Interviewer: The target is Host attachment protein, with the sequence: MSTAVKPIPVPRFPVWVVVADGAKARILVGKTGRGAFEKEEVQINPEARKHGRDLVTDAPGRVFDSAGQGRHGMEPPTDPKDAVEESFARELAERLHQGALEDAYEKLYVIATPVFLGYLRKHYTDAIRQRLAGEIDKDLTAQDAEAIRAALPEIL

The starting minibinder is: MYRLYYDEEDGYIYLRDANGRLAAQFNSKDMLEPIKEQYADRMDEEEREEFERQMLEVLKKLQ

Predicted structure:
């Protein structure tokens, strides 16, 4: 009975796949090569309710005085819905930046709605950009992990 | 119509919509078939044929 030739292990590195819109972000974790995702982390935007009055605060008026000319020299107020979504994108980018610094992923794929992807790109750091393998402007937040996996190359 | 091209300076492949908005970007030819499948329902037959021609041009530049 012959002993089978032992294959040389091929290194596999962590991969993150972000699937997001303005209300929810899913970070699916896998490895380079073939295979299904191994786990998933979910962030929910608690401020993603409709209606501006649920999101409106006095903060814009109070912030005007930070530079002594705030009321006149500050940037225009952002629509409360847009500000909430951009804030969520900033939080997600902070998570991605921290993961990059920790080497929690070697490759990043981002699949997000067109508007949210625009906000997210504004907050990418160099550490994130160095790992960015692909972006797709599609809303796949409601899809199961198998469908999301099929939107990406068979070999990650 | 979507425009697909390879930028040799940064090594990325870009997909832009008719308004010039960036729809997708990626750094590997392995994304080309997934992208074709993901955007197929946004293209008519003529646009899909042109997309195939653009894919061939990108692959040619990646040799």
């Amino acid at each position: 009975m012959s002993t089978a030739v032992k294959p040389i292990p091929v290194p596999r590195f962590p991969v993150w796949v972000v699937v997001a819109d303005g209300a929810k972000a899913r970070i699916l974790v896998g490895k380079t090569g073939r295979g299904a995702f191994e786990k998933e982390e979910v962030q929910i935007n608690p401020e993603a309710r409709k209606h501006g009055r649920d999101l409106v605060t006095d903060a814009p008026g109070r912030v005007f005085d930070s530079a002594g000319q705030g009321r006149h020299g500050m940037e225009p107020p952002t629509d409360p819905k847009d500000a909430v979504e951009e804030s969520f994108a900033r939080e997600l980018a902070e998570r991605l930046h921290q993961g990059a610094l920790e080497d929690a992923y070697e490759k990043l794929y981002v699949i997000a709605t067109p508007v949210f992807l625009g906000y997210l790109r504004k907050h990418y750091t160099d550490a994130i950009r160095q790992r960015l393998a692909g972006e797709i402007d599609k809303d796949l937040t409601a899809q199961d992990a198998e469908a999301i996996r099929a939107a990406l190359p068979e070999i990650l | 119509m979507y425009r697909l091209y390879y930028d040799e300076e940064d090594g990325y492949i870009y997909l832009r919509d008719a308004n010039g908005r960036l729809a997708a970007q990626f750094n590997s030819k392995d994304m080309l078939e997934p992208i074709k499948e993901q955007y197929a329902d946004r293209m008519d037959e003529e646009e899909r044929e042109e997309f195939e021609r653009q894919m061939l041009e990108v692959l040619k530049k990646l040799q």

Designer: All structures and binding outcomes here are predictions, with no measured affinities behind them.

Interviewer: Round 1 mutates the binder from Y to W at position 12. What happens?

Designer: It is predicted to boost binding. Y12, in the second strand, hydrogen-bonds to the backbone of target L132, whereas W12 packs against L132 and A133. The broader ring probably suits this nonpolar loop. Binder M31 also gains contact with target L152, while binder L22 loses its backbone hydrogen bond to target R121. This design becomes the incumbent.

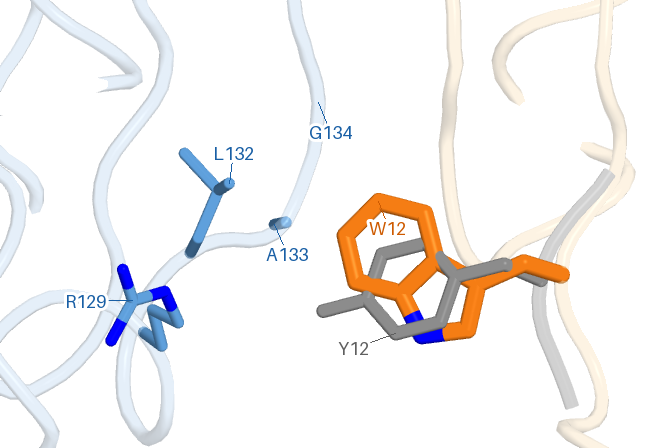
Y to W at position 12 near target L132 and A133, with the old side chain gray, the new one orange and target residues blue. Dashes in these pictures mark polar contacts in a single prediction; some don't hold up in repeat predictions, and the text doesn't count them.

Interviewer: What about F to V at position 26?

Designer: Predicted binding is essentially unchanged. F26, in the third strand, only grazes target A133 and G134. V26 rests against G134, but binder I35 loses contact with target I136, perhaps an even trade. The incumbent stays.

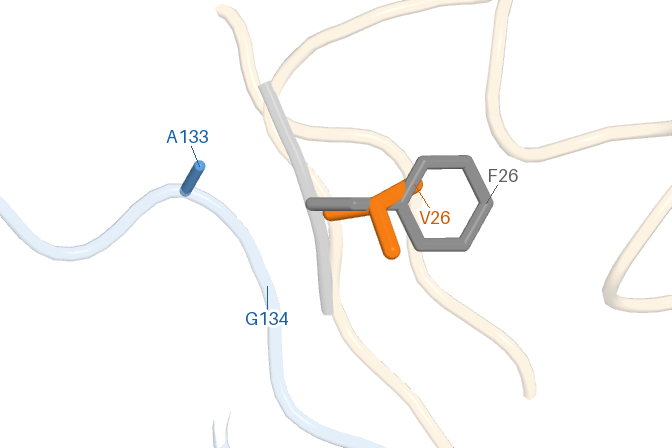
F to V at position 26, beside target A133 and G134.

Interviewer: Round 3 pairs L to W at position 22 with A to K at position 24.

Designer: Together they are predicted to diminish binding sharply. In the incumbent, loop residue L22 lies against target R121, and strand residue A24 skims target E135 and I136. The variant has no reliable docked position. The larger side chains may crowd the interface, but neither can be singled out.

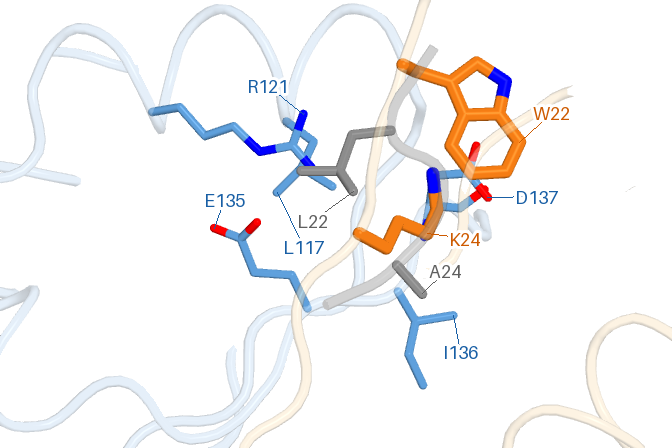
L to W at position 22 and A to K at position 24, overlaid on the incumbent's pose near target R121, E135 and I136.

Interviewer: And R to H at position 21, with A to K at position 23?

Designer: The pair leaves predicted binding about level. Neither residue at loop position 21 holds on to the target. K23 keeps alanine's backbone hydrogen bond with target D137 and adds packing and a salt bridge there. However, binder Y39 loses a hydrogen bond to D137, and both it and binder Q25 lose some packing, possibly cancelling the gain. Neither mutation is kept.

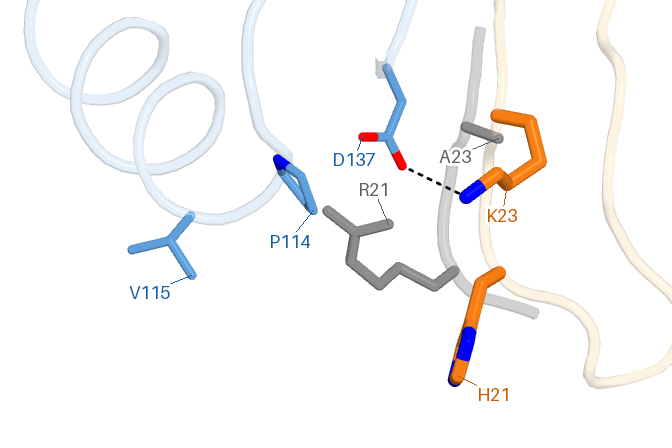
R to H at position 21 and A to K at position 23, with target P114, V115 and D137.

Interviewer: How do W to M at position 12 and Q to N at position 25 fare?

Designer: They are predicted to diminish binding greatly. M12 has no lasting contact where W12 covers target L132 and A133. N25, in the third strand, retains glutamine's hydrogen bonds and packing with target E135. That suggests the missing ring matters, although the mutations are not separated.

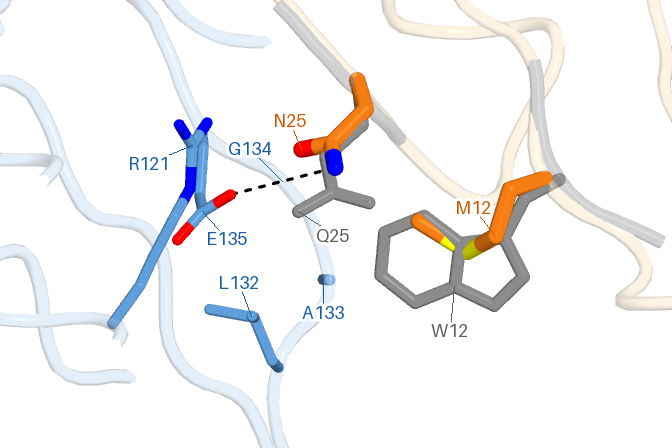
W to M at position 12 and Q to N at position 25, near target L132, A133 and E135.

Interviewer: Round 6 is F to K at position 26.

Designer: That is predicted to diminish binding severely, and the complex can no longer be placed with confidence. F26 hardly meets the target, so lost contacts explain little. Since valine is tolerated, the position may need a nonpolar residue to support the binder's fold.

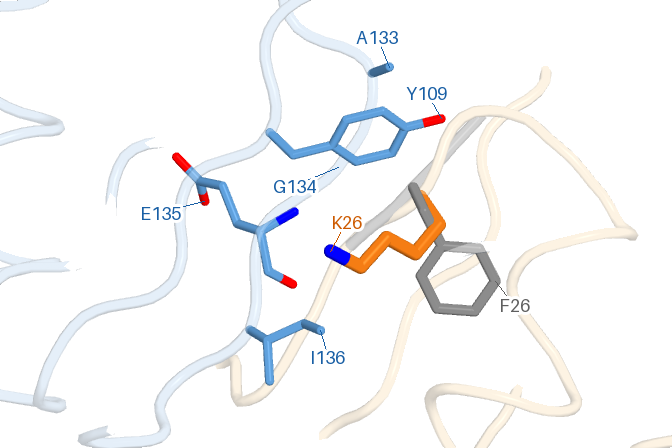
F to K at position 26, overlaid on the incumbent's pose near target A133, G134 and I136.

Interviewer: What follows from M to L at position 31 and P to T at position 34?

Designer: Expect a large loss: these helix mutations are predicted to diminish binding. M31 reaches target Y109, I136, L152 and P153, but L31 keeps only Y109 and P153. Position 34 shifts from L152 to P153, and binder D30, Q38 and Y39 also lose packing. The pair seems to seat the helix less snugly on this hydrophobic patch.

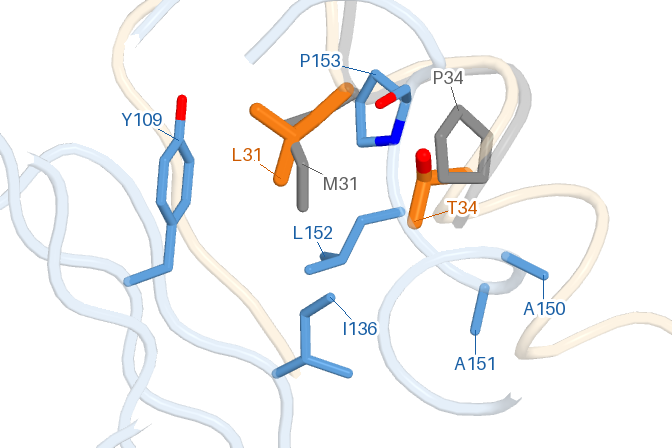
M to L at position 31 and P to T at position 34, facing target Y109, I136, L152 and P153.

Interviewer: And R to H at position 42?

Designer: Predicted binding holds steady. Loop residue R42 forms a salt bridge with target D137 but sits near the similarly charged target K138. H42 hydrogen-bonds to K138 instead. Giving up an attraction and a repulsion together may balance out, and the incumbent keeps R42.

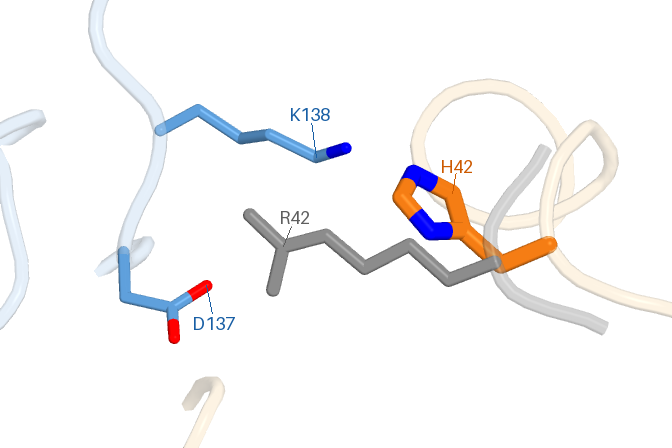
R to H at position 42, beside target D137 and K138.

Interviewer: Round 9 changes Q to L at position 25.

Designer: This mutation is predicted to diminish binding substantially. The backbone pairing with target E135 survives, but glutamine's side-chain hydrogen bond and packing disappear, as does a hydrogen bond from binder Y39 to target D137. Leucine cannot donate a side-chain hydrogen bond, so it is probably a poor partner for glutamate.

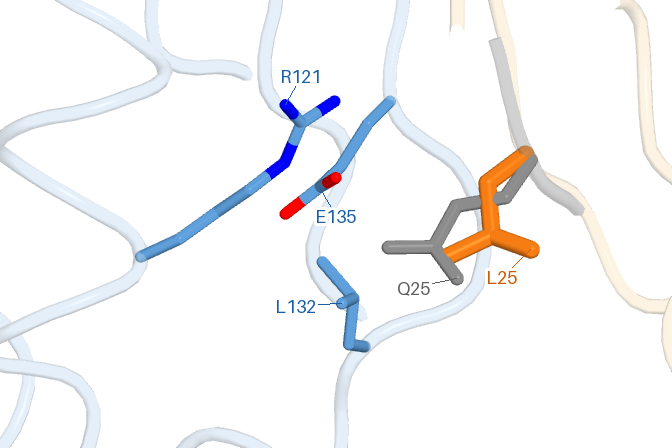
Q to L at position 25, with target R121, L132 and E135.

Interviewer: What of A to Y at position 23, together with Y to V at position 39?

Designer: The combination is predicted to diminish binding markedly. Y23 keeps the backbone bond and adds packing on target I136 and D137. In the helix, though, V39 loses touch with the target, where Y39 packs against I136 and K138 and hydrogen-bonds to D137. Small gains at binder A24 and Q38 apparently cannot compensate. Losing Y39 is a plausible cause, but it is not isolated.

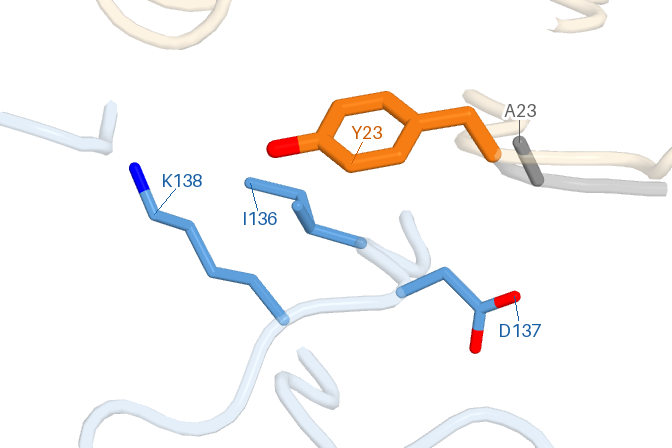
A to Y at position 23, near target I136, D137 and K138.

Interviewer: Round 11 combines Q to L at position 25 with R to N at position 42.

Designer: This is predicted to diminish binding, though less than L25 alone. L25 packs against target E135 here but still lacks the side-chain hydrogen bond. N42 gives up the salt bridge to target D137 and only brushes K138, while binder Y39 loses its hydrogen bonds to D137. The contacts do not clearly explain the milder loss.

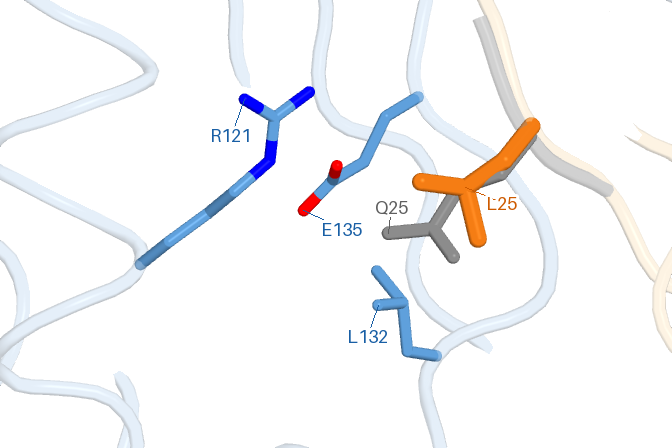
Q to L at position 25, shown with target E135 and nearby R121 and L132.

Interviewer: How about A to S at position 23 and R to F at position 42?

Designer: There is no appreciable change in predicted binding. S23 adds a side-chain hydrogen bond to target D137 alongside the backbone one. F42 drops the salt bridge and scarcely reaches target K138, and binder M31 loses contact with target L152. Again the salt bridge looks dispensable. The incumbent still carries only W12 as a change.

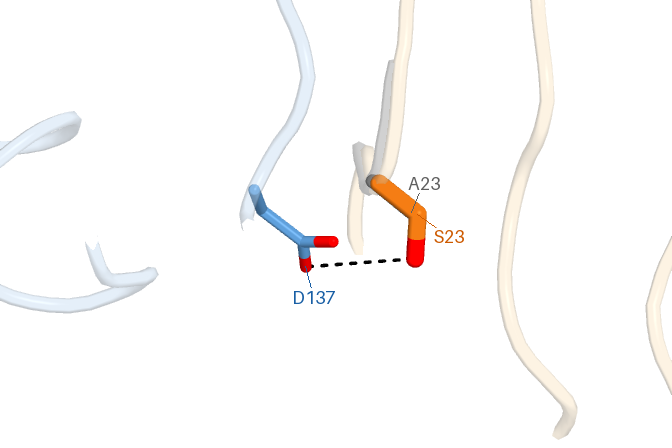
A to S at position 23, beside target D137.

Interviewer: Round 13 brings D to A at position 30 and Q to L at position 38.

Designer: These helix mutations are predicted to boost binding. A30 packs against target P153 as D30 does, without placing a charge beside that nonpolar ring. L38 keeps glutamine's contact with target A151 and backbone hydrogen bond to K138, and also reaches I136. Both plausibly suit the hydrophobic surface, though the credit cannot be divided. They join W12 in the new incumbent.

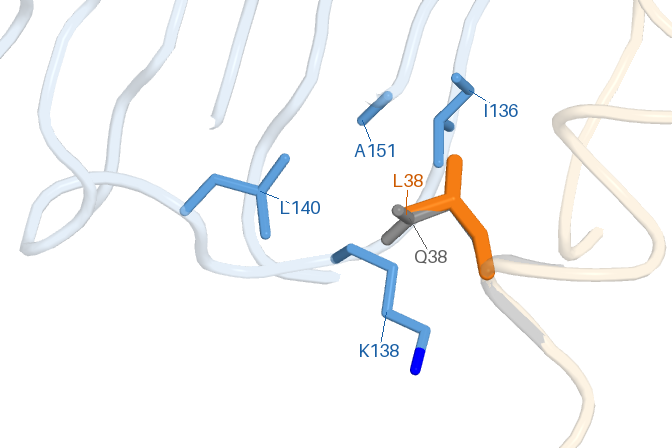
Q to L at position 38, among target I136, K138, L140 and A151.

Interviewer: What does L to V at position 22 do?

Designer: It makes little difference to predicted binding. L22 now only skirts target R121 and D137. V22 makes a backbone hydrogen bond to R121, while binder L38 loses contact with target A151. A smaller nonpolar residue seems acceptable, but is not adopted.

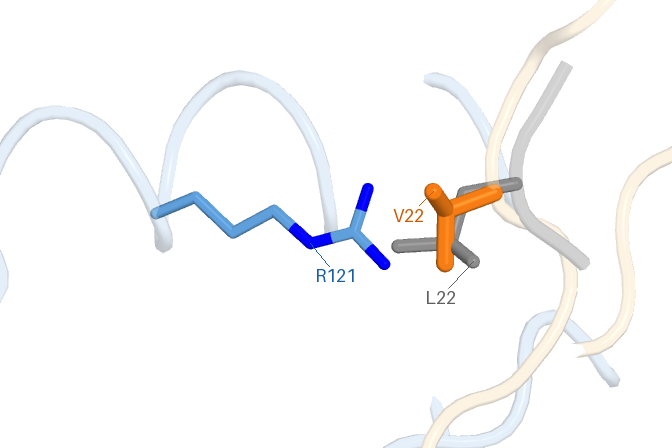
L to V at position 22, beside target R121.

Interviewer: And L to E at position 22?

Designer: Glutamate is predicted to diminish binding. It forms no salt bridge with target R121 and just grazes D137, whose negative charge may repel it. Binder W12 and A24 gain packing, but binder R42 loses its hydrogen bond to the D137 backbone. L22 stays.

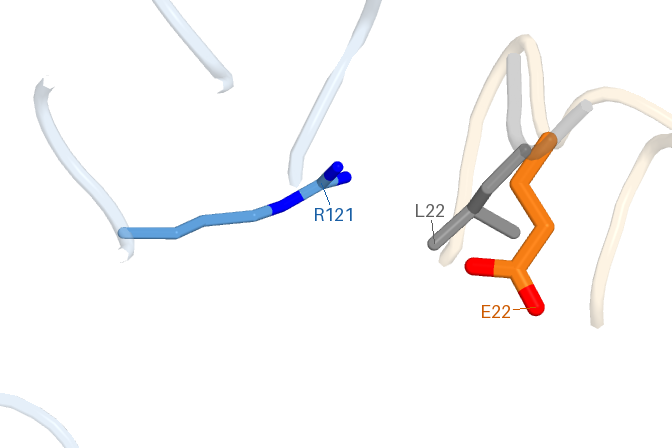
L to E at position 22, near target R121.

Interviewer: Round 16 is N to F at position 27.

Designer: It is predicted to diminish binding considerably. This loop residue keeps its backbone bond with target A133, but F27 lacks asparagine's packing there. Binder P34 and L38 also lose contact with target L152 and A151, respectively. Perhaps asparagine shapes the turn that positions the helix.

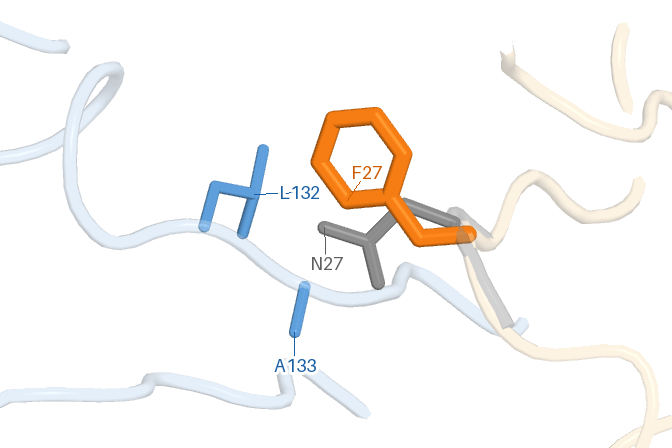
N to F at position 27, next to target L132 and A133.

Interviewer: What about L to V at position 38 with Y to E at position 39?

Designer: Those are predicted to diminish binding steeply. The shorter V38 touches target K138 and A151 but loses I136 and the backbone hydrogen bond. E39 keeps none of tyrosine's contacts, and the salt bridges from binder D41 to K138 and binder R42 to target D137 vanish. This end of the helix appears to loosen, though either mutation could contribute.

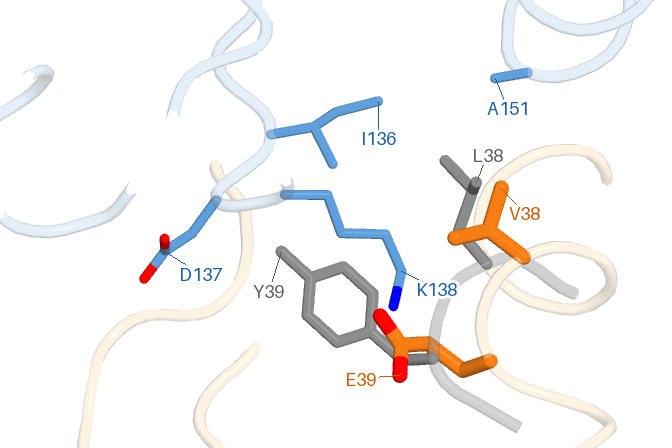
L to V at position 38 and Y to E at position 39, with target I136, D137, K138 and A151.

Interviewer: Which design comes out best overall?

Designer: The incumbent with W12, A30 and L38. Its modelled interface is confident, and together these mutations are predicted to boost binding greatly over the start. Its sequence is: MYRLYYDEEDGWIYLRDANGRLAAQFNSKAMLEPIKELYADRMDEEEREEFERQMLEVLKKLQ

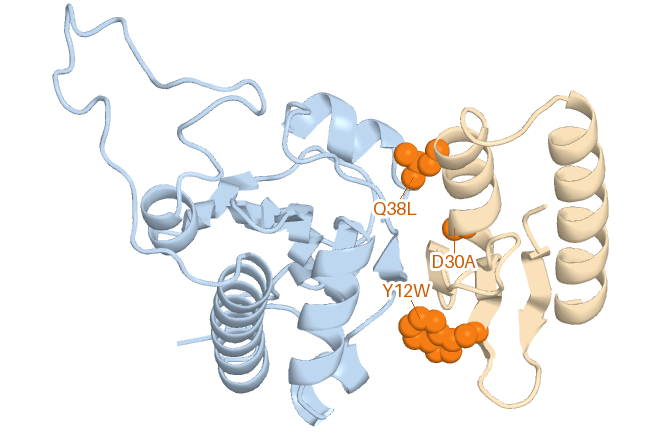
The whole final complex, with the target pale blue, the binder pale orange and side chains that differ from the start as orange spheres.

Interviewer: So what does this target want from a binder?

Designer: The predictions favor backbone pairing of binder positions 23, 25 and 27 with target D137, E135 and A133, with a hydrogen-bonding side chain at 25 and asparagine at 27. They favor a broad aromatic ring at 12, over target L132 and A133. Along the helix, nonpolar A30, M31, P34, I35 and L38 cover the patch formed by target Y109, I136, A151, L152 and P153, while Y39 offers both a ring for packing and a hydroxyl for D137.

Positions 21, 23 and 42 appear more forgiving, and added polar contacts at 23 bring no net predicted gain in the pairs tried. The predictions argue against glutamate at 22, leucine at 25, lysine at 26 and phenylalanine at 27. They also disfavor combinations that enlarge 22 and 24 together, replace both M31 and P34, or remove the rings at 12 or 39.